# Reading the interface between a minibinder and a bacterial universal stress protein

The surface this binder covers on its target, a bacterial universal stress protein, is one face of a helix and the loops beside it, with a strand at the edge. It offers a mixture of nonpolar, polar and charged side chains to a helical minibinder of 76 residues. All structures and binding outcomes described here come from computation, and none has been measured.

Target sequence: MAQIKKILCAVDLSEHSPAVADYAKTLAQGLNAQVLCLYVAPSLSQYVGFHVPPSSIENFVGEIVSGADATMNAFLAEQFPGVKVEGRVVTGYAAEEVLNLAEEQGVDLIIMGTHGRTGLDHVLFGSTAEKVVRKSAIPVMTIRYAE

Starting binder sequence: SKSDEEIEKEIEEMIEEFSYSQRYYVRALLKEMRKHGFQVIELKYAVKYLKRKSKELSEEEFRQLVKALIKAVKNQ

A model of the two together, with the target as the first chain:
């Protein structure tokens, strides 16, 4: 019998993230599982020329990440009352970070939205969801949000 | 699910605190970030950073910073 004790909930902290989190909360409550909630911020760590110090790009990314941390904390408090939950904000490529964290943390189920950052409503899967579904060694639940 | 018009309105509101010449470059950055999947919340923190830098940097240094950020975003 499959056991689900740790659920990875991948969110983009958009207006659609609460719908994805609601499914993760419902499953965690029903299965007595804990949730690891992940947001992956885009990476901008490239050096872009001699006119601008590399630290300026790093500091820009740092400001975005610190804001995402605060947003994550508020999101967890609102969406996961009564659920054992931990939030993570990382930078990188979303599909790779989702898969890496799921493996590293021994996650049993991944829950994520079907659309990524662009919100292409006419597409069944965004590129992140498609890559995660294709490459995941564990079950993936995809949530299609309504407008 | 927000229309492009709603997003552009939010961007115009975010950039109001910049000078007229600064708004041109900041708007371009925020639009490029949206095009590459950055969410409104990430745009707000980008603006917070840029507002601080606008007080620390000369106009030319600020322009060069924003242009570099636009290039960094485009290369994603």
């Amino acid at each position: 019998m499959a056991q689900i004790k740790k659920i990875l909930c991948a969110v983009d902290l958009s207006e659609h993230s609460p719908a994805v989190a609601d499914y993760a909360k419902t499953l965690a409550q029903g299965l007595n599982a804990q949730v690891l909630c992940l947001y992956v911020a885009p990476s901008l760590s490239q050096y872009v020329g001699f006119h601008v110090p590399p630290s300026s790009i790093e500091n820009f990314v740092g400001e975005i990440v610190s804001g995402a941390d605060a947003t994550m904390n508020a999101f967890l408090a609102e969406q996961f009352p009564g659920v054992k939950v931990e939030g993570r904000v990382v930078t990188g490529y979303a599909a790779e970070e989702v898969l890496n964290l799921a493996e590293e943390q021994g996650v049993d189920l991944i829950i994520m939205g079907t659309h990524g950052r662009t919100g292409l409503d006419h597409v069944l899967f965004g590129s992140t969801a498609e890559k995660v579904v294709r490459k995941s060694a564990i079950p993936v639940m995809t949530i299609r949000y309504a407008e | 699910s927000k229309s492009d018009e709603e997003i552009e309105k939010e961007i115009e509101e975010m950039i109001e605190e910049f000078s007229y010449s600064q708004r041109y470059y900041v708007r371009a950055l925020l639009k490029e970030m949206r095009k590459h999947g950055f969410q409104v919340i990430e745009l707000k923190y980008a603006v917070k950073y840029l507002k601080r830098k606008s007080k620390e940097l000369s106009e030319e240094e600020f322009r060069q910073l924003v242009k570099a950020l636009i290039k960094a975003v485009k290369n994603q």

At the start, binder Leu29, Met33, Ala46, Tyr49 and Leu69 gather around Phe60 on the target helix. Binder Lys48 and Arg52 form salt bridges with target Glu63, while binder Glu42 hydrogen bonds to Tyr39 on the target strand. The binder's fourth helix reaches target loop residues Leu44 and Val52. This is the first working design, and each candidate is made from, and compared with, the best design so far.

## Candidate 1

Four binder loop positions change: aspartate in place of Gly37, tyrosine in place of Phe38, aspartate in place of Gln39 and asparagine in place of Gln76. The candidate is predicted to bind far worse.

In the working design, Phe38 rests on target Pro42, while Gln39 and Gln76 hydrogen bond to the target backbone at Arg117 and Ser43, respectively. Gly37 only grazes target Arg117. The candidate cannot be placed reliably, so there are no new contacts to explain the loss. The starting design stays.

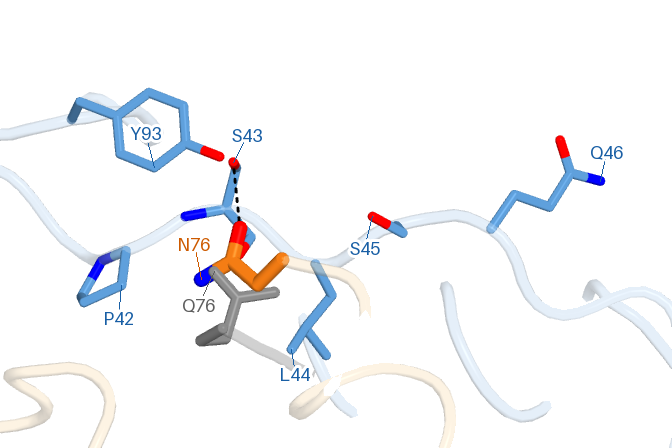
Asparagine (orange) in place of binder Gln76 (gray), with target residues including Pro42, Ser43 and Leu44 in blue. Each close-up shows one of several predicted models, with close polar atoms joined by dashes; the text follows the consensus of the predictions, so the two can differ.

## Candidate 2

Phenylalanine goes in place of Tyr49 on the binder's third helix, and isoleucine in place of Leu69 on the fourth. This pair ranks higher.

Removing the tyrosine hydroxyl gives up a hydrogen bond to the backbone of target Ser56, but the ring still lies against target Asn59, Phe60 and Glu63. Ile69 meets target Ile57 and Phe60, as leucine does. Elsewhere, binder Lys71 gains contact with target Tyr47, and binder Gln76 loses its hydrogen bond. Exposed hydrogen bonds compete with water, which may be why these two can be spared. Both changes are carried forward, with their separate contributions unknown.

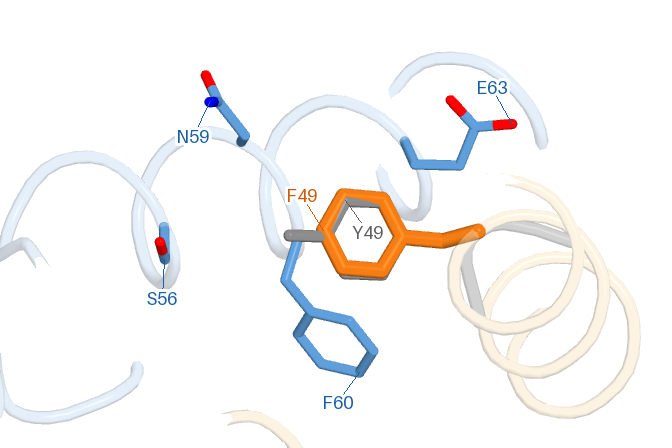
Phenylalanine in place of binder Tyr49, beside target Ser56, Asn59, Phe60 and Glu63.

## Candidate 3

The binder takes tyrosine in place of Phe38, aspartate in place of Ile41, threonine in place of Glu42 and leucine in place of Ala72. The calculation strongly disfavors the combination.

No dependable model of the complex emerges, leaving only the old contacts as clues. Threonine may be too short to reproduce Glu42's hydrogen bond to target Tyr39, and leucine may crowd the spot where Ala72 meets target Ile57. The other two changes add polarity near target Pro42 and Thr71. None is kept.

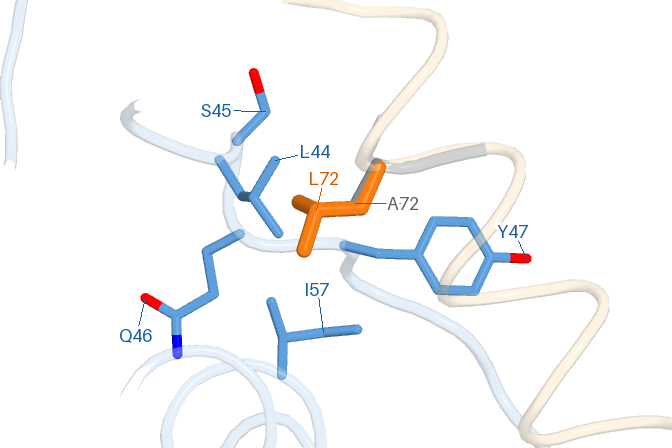
Leucine in place of binder Ala72, overlaid on the earlier design's pose near target Leu44, Tyr47 and Ile57.

## Candidate 4

With leucine in place of Ile69 and valine in place of Ala72, both on its fourth helix, the binder is predicted to bind more weakly.

Position 69 keeps target Ile57 and Phe60 as partners. Valine adds target Leu44 and Tyr47 to alanine's contact with Ile57, so the contacts do not explain the decline. Valine's branching near the backbone suits a helix less well than alanine, and the return to leucine could also matter. Ile69 and Ala72 remain.

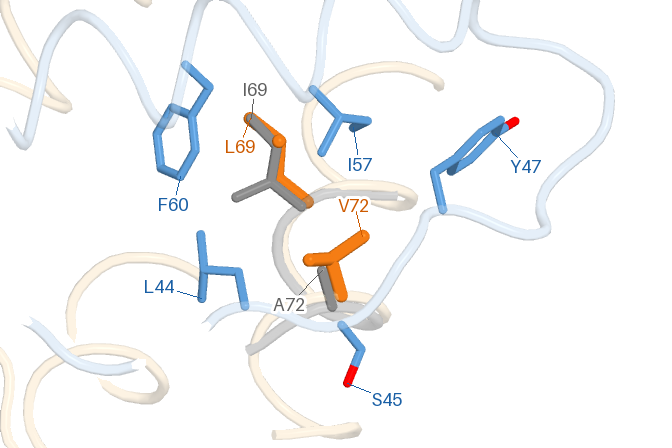
Valine in place of binder Ala72 and leucine in place of Ile69, with target Leu44, Tyr47, Ile57 and Phe60.

## Candidate 5

Two aromatic residues enter the binder, tryptophan in place of Lys48 and phenylalanine in place of Gln76. The candidate ranks far lower.

In the working design, Lys48 on the third helix only brushes target Glu63, and the terminal Gln76 lies loosely beside target Pro42, Ser43 and Leu44. Large rings may find no pocket at these edges, although the candidate's placement is too uncertain to tell. Both changes are dropped.

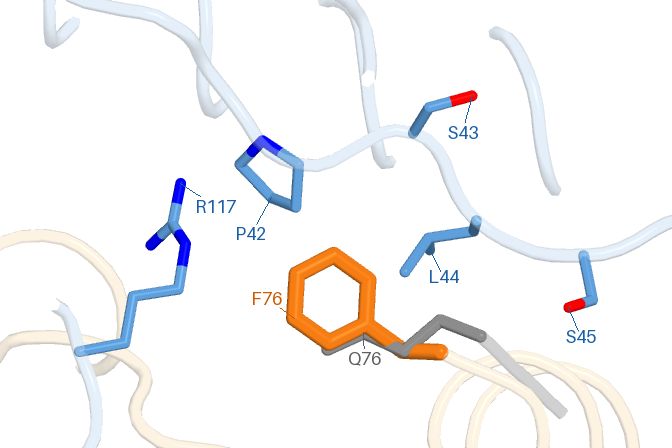
Phenylalanine in place of binder Gln76, near target Pro42, Ser43 and Leu44.

## Candidate 6

The binder receives tryptophan in place of Phe38, threonine in place of Gln39, phenylalanine in place of Tyr45 and glycine in place of Ala46. It is predicted to bind more tightly.

From the loop before the third helix, Trp38 keeps the contact with target Pro42 and extends to Leu44 and Ile64, linking a target loop to the target helix. Thr39 settles against target Asp12. Phe45 holds target Ile64 and Gly67 but leaves Glu63, and Gly46 gives up most of alanine's contact with target Phe60. Salt bridges also form from binder Glu42 to target Arg117 and from binder Lys48 to target Glu63.

The broader nonpolar coverage by tryptophan is a plausible contributor, though it is not tested alone. All four changes join the working design.

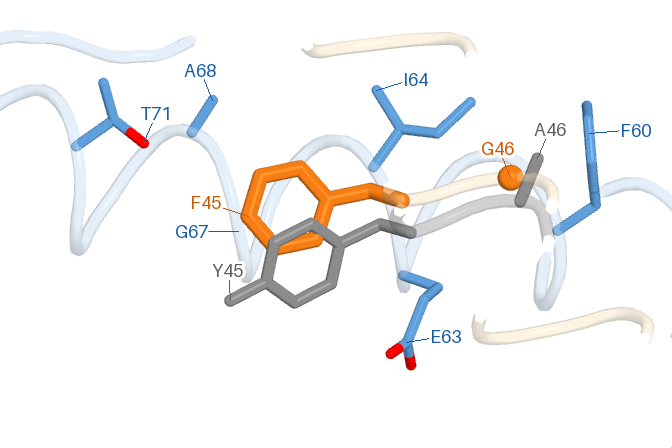
Phenylalanine in place of binder Tyr45 and glycine in place of Ala46, with target Phe60, Glu63, Ile64 and Gly67.

## Candidate 7

Tryptophan in place of binder Glu42, together with glutamate in place of Lys71, is predicted to be very damaging.

Trp42 still hydrogen bonds to target Tyr39 and touches Ile64, and it adds target Leu13 and Ala68. Being neutral, however, it cannot keep the salt bridge to target Arg117. The backbone hydrogen bond from binder Gly37 to that arginine also goes, as does binder Lys48's salt bridge. Glu71 leans on target Tyr47. Extra packing may be a poor substitute for a matched charge, and the working design is unchanged.

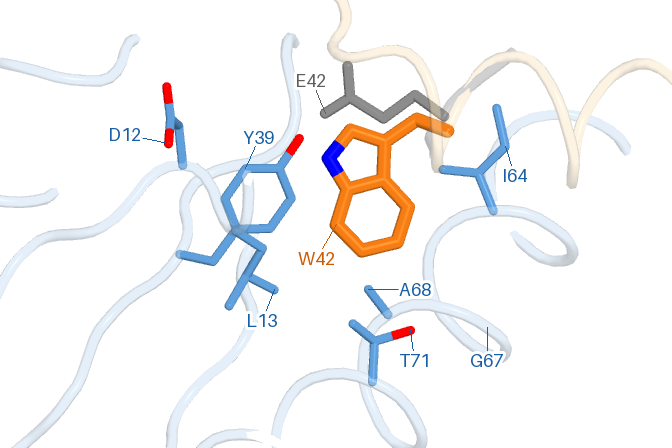
Tryptophan in place of binder Glu42, among target Leu13, Tyr39, Ile64 and Ala68.

## Candidate 8

The binder's third helix takes lysine in place of Glu42 and asparagine in place of Arg52. This candidate is predicted to bind much more weakly.

Both original residues form salt bridges, Glu42 with target Arg117 and Arg52 with target Glu63. Lysine would bring a positive charge toward the target arginine, and asparagine has no charge to offer the glutamate. That reading rests on the old contacts, since the calculation finds no trustworthy arrangement for the new complex. Neither change is kept.

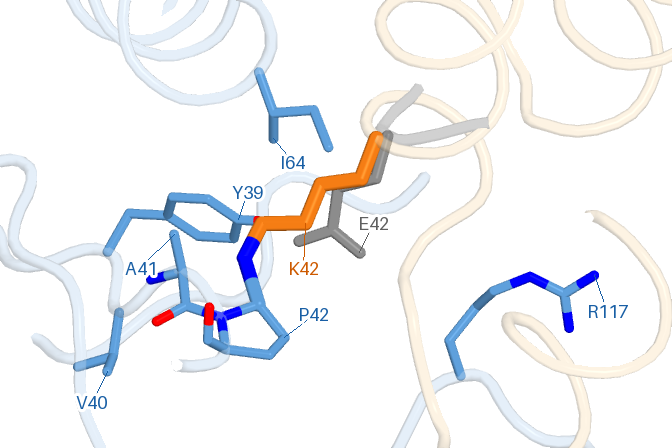
Lysine in place of binder Glu42, with target Tyr39, Pro42, Ile64 and Arg117.

## Candidate 9

Threonine in place of binder Ser1 and asparagine in place of Phe49 are predicted to be tolerated, ranking about level with the working design.

Thr1 loosens a contact with target Glu147. Asn49 still touches target Phe60 and Glu63, and trades packing against Asn59 for a hydrogen bond to its backbone. Binder Leu50 gains contact with target Phe60, while binder Ile69 loses target Ile57. These gains and losses may cancel, suggesting that a ring at position 49 is not essential. The working design retains Ser1 and Phe49.

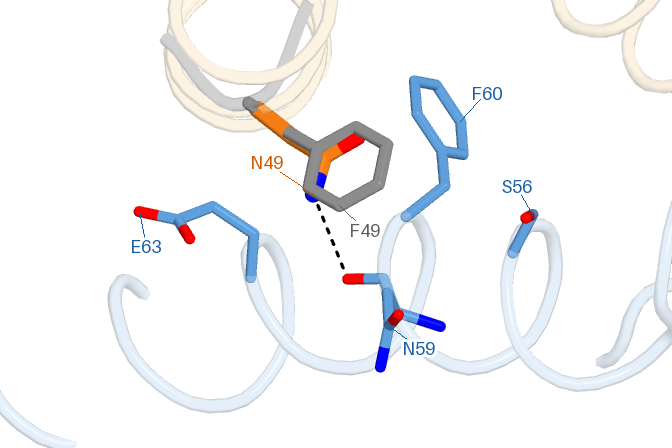
Asparagine in place of binder Phe49, beside target Asn59, Phe60 and Glu63.

## Candidate 10

The binder changes are aspartate in place of Glu42, methionine in place of Leu50, asparagine in place of Gln64 and methionine in place of Gln76. The set is disfavored by the calculation.

Asp42 preserves the negative charge and the hydrogen bond to target Tyr39, but loses the packing on that ring and the salt bridge to target Arg117. It is one carbon shorter than glutamate, so reach may matter as well as charge. Met50 has no lasting partner. Asn64 meets target His51 and Met76 adds target Pro42, yet the set as a whole falls short and is discarded.

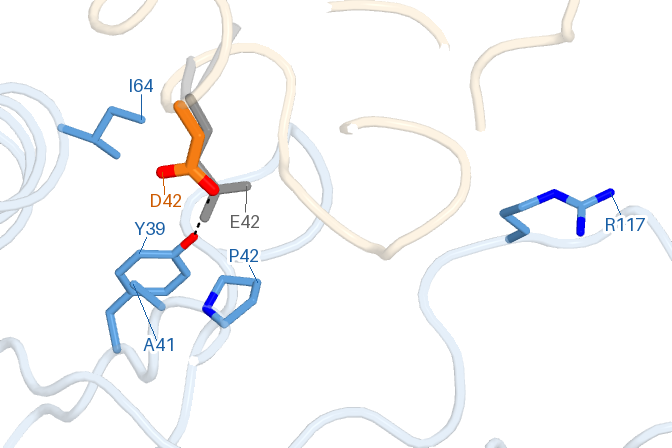
Aspartate in place of binder Glu42, with target Tyr39, Ile64 and Arg117.

## Candidate 11

With threonine in place of Ser3 and glutamate in place of Lys71, the binder is predicted to bind better.

The contacts offer little explanation. Position 3 has no steady partner before or after, position 71 exchanges a faint contact with target Phe50 for one with Tyr47, and binder Gly37 loses its hydrogen bond to target Arg117. Both changes are carried forward. Because Glu71 also appears in candidate 7, tryptophan at position 42 becomes the likelier cause of that decline.

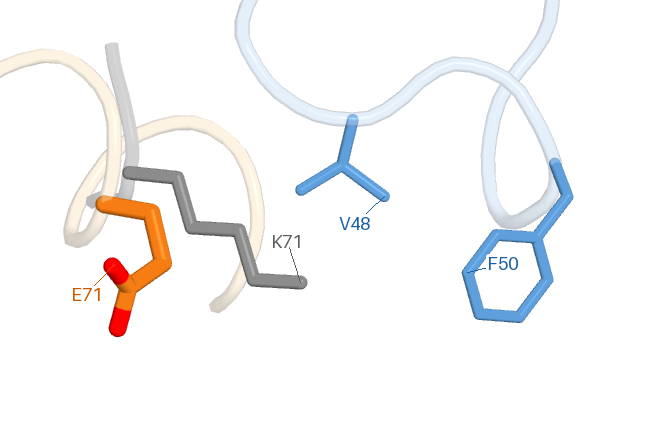
Glutamate in place of binder Lys71, near target Val48 and Phe50.

## Candidate 12

Serine goes in place of Phe45 and glutamine in place of Phe49, one turn apart on the binder's third helix. The result ranks much lower.

Ser45 touches target Ile64 but no longer covers Gly67. Gln49 stays against target Phe60 and Glu63, and hydrogen bonds to the Phe60 backbone. Binder Lys48 loses its salt bridge, and binder Ala72 loses target Ile57. A helical glycine leaves a shallow hollow that a ring can fill. Since position 49 accepts an amide in candidate 9, suspicion falls more on Ser45, though glutamine may behave differently from asparagine. Both phenylalanines stay.

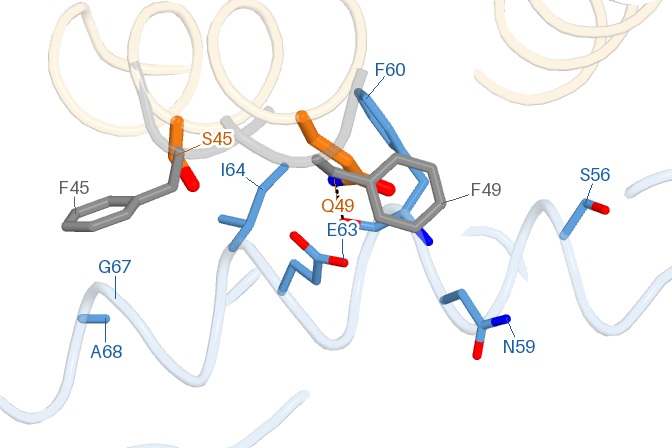
Glutamine in place of binder Phe49 and serine in place of Phe45, along target Phe60, Glu63, Ile64 and Gly67.

## Candidate 13

Arginine in place of binder Met33 and tryptophan in place of Phe49 are strongly disfavored by the calculation.

Met33, on the second helix, helps enclose target Phe60, whereas arginine leaves that ring and merely skims target Pro42. Trp49 keeps phenylalanine's partners, but binder Trp38 loses target Leu44 and binder Lys48 loses its salt bridge. A charge in the nonpolar cluster is a likely cost, and tryptophan's bulk may add to it. The working design stands.

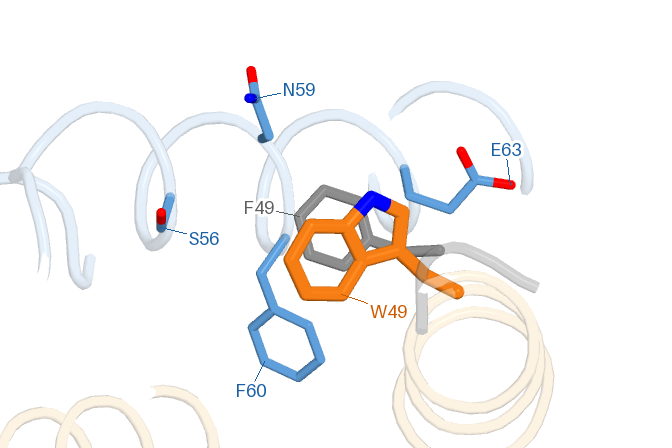
Tryptophan in place of binder Phe49, beside target Asn59, Phe60 and Glu63.

## Candidate 14

Lysine in place of binder Tyr20 and leucine in place of Ile41 are predicted to be advantageous.

On the third helix, Ile41 scarcely reaches target Leu13 and Thr71, while leucine, which branches farther from the backbone, sits against both. Binder Asp4 gains a backbone hydrogen bond to target Glu15 despite their like charges, and binder Lys48's salt bridge disappears. Position 20 makes no steady target contact in either form, so Leu41 is the more direct explanation, although an indirect effect of Lys20 is possible. Both are adopted.

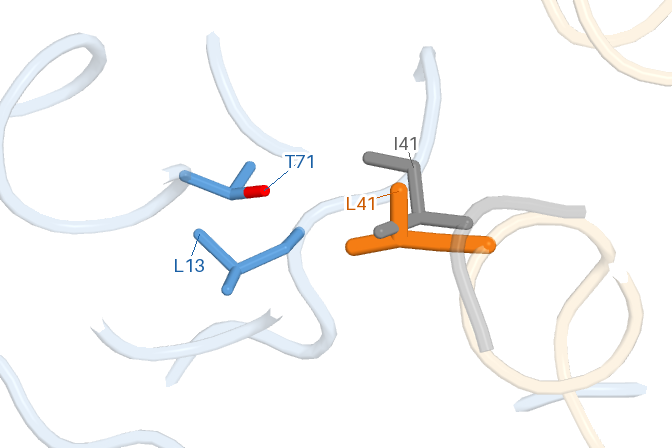
Leucine in place of binder Ile41, with target Leu13 and Thr71.

## Candidate 15

The binder takes leucine in place of Lys2, serine in place of Gly37, methionine in place of Glu42 and asparagine in place of Phe45. It is predicted to bind far worse.

The binder shifts on the target. Met42 lies against target Tyr39, Ile64 and Ala68 but makes neither of glutamate's polar links, and Asn45 leaves target Gly67 uncovered. Ser37 gains a backbone hydrogen bond to target Tyr39, while position 2 remains peripheral. The losses at positions 42 and 45 echo earlier candidates and probably outweigh the gains. Nothing is carried forward.

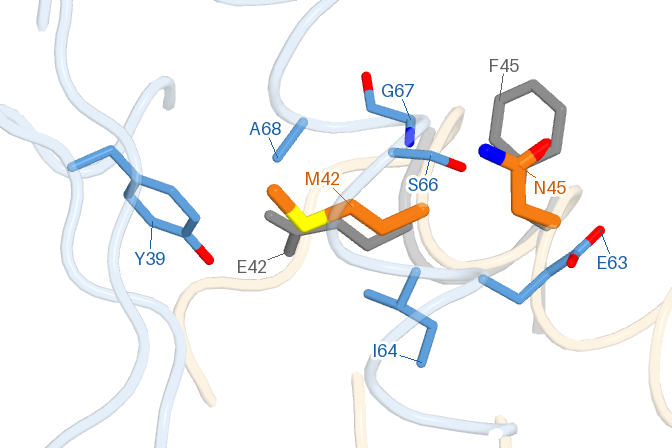
Methionine in place of binder Glu42 and asparagine in place of Phe45, with the old binder overlaid on the new pose near target Tyr39, Glu63, Ile64 and Gly67.

## Candidate 16

With phenylalanine in place of Thr3 and leucine in place of Glu42, the binder ranks far lower.

Phe3 gains packing against target Ser14 and Glu15, while binder Asp4 loses its hydrogen bond there and binder Trp38 loses target Phe60. Leu42 keeps nonpolar contact with target Tyr39 and Ile64 but supplies no hydrogen bond or salt bridge. Again, packing alone seems insufficient at this position, and neither change is kept.

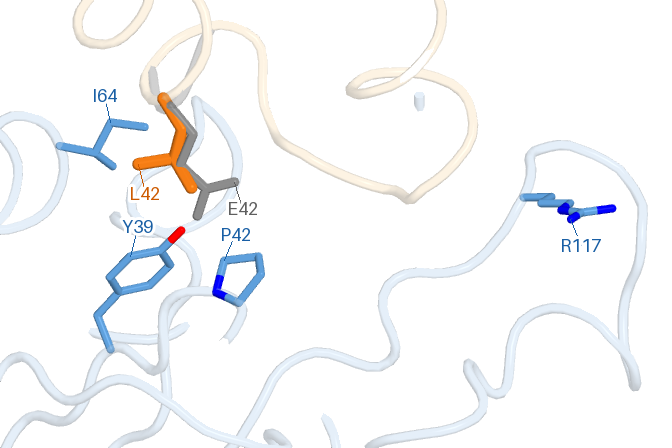
Leucine in place of binder Glu42, with target Tyr39, Pro42, Ile64 and Arg117.

## What this target wants from a binder

The best design is candidate 14, which also carries the changes from candidates 2, 6 and 11. It is predicted to bind far better than the starting design, and its interface is modelled with confidence.

Final binder sequence: SKTDEEIEKEIEEMIEEFSKSQRYYVRALLKEMRKHGWTVLELKFGVKFLKRKSKELSEEEFRQLVKAIIEAVKNQ

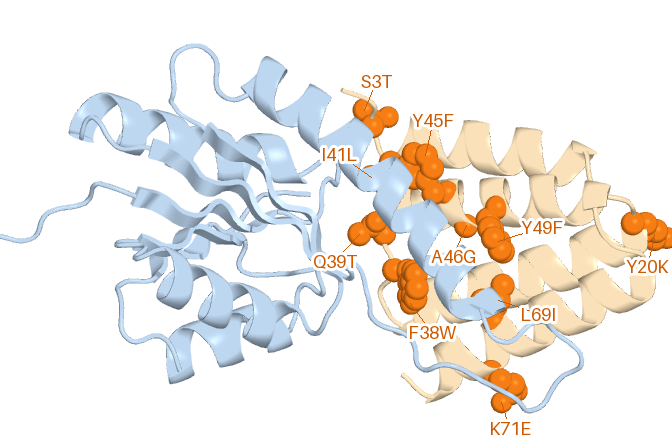
The whole final complex, with the target pale blue, the binder pale orange and side chains that differ from the start as orange spheres.

The predictions favor broad nonpolar coverage of the target helix and its neighboring loops, though every candidate combines changes and individual roles remain inferences. Binder Leu29, Met33, Phe49 and Ile69 surround target Phe60, with asparagine also tolerated at position 49. A large ring at binder position 38 spans target Pro42, Leu44, Phe60 and Ile64. Binder Phe45 covers target Ile64 and Gly67, Leu41 reaches target Leu13 and Thr71, and the small Ala72 fits against target Leu44 and Ile57.

Among polar residues, the predictions most consistently favor glutamate at binder position 42, whose length and charge let it engage both target Tyr39 and Arg117. Every candidate that replaces it ranks lower. Binder Arg52 keeps its salt bridge to target Glu63, whereas the one from Lys48 appears dispensable.

The calculation disfavors candidates with a small polar residue at binder position 45, a charge at 33, a larger side chain at 72, or bulky rings at 48 and 76 together. On this surface, added packing is favored when Glu42 and the nonpolar cluster remain intact, and even then it does not guarantee a higher rank.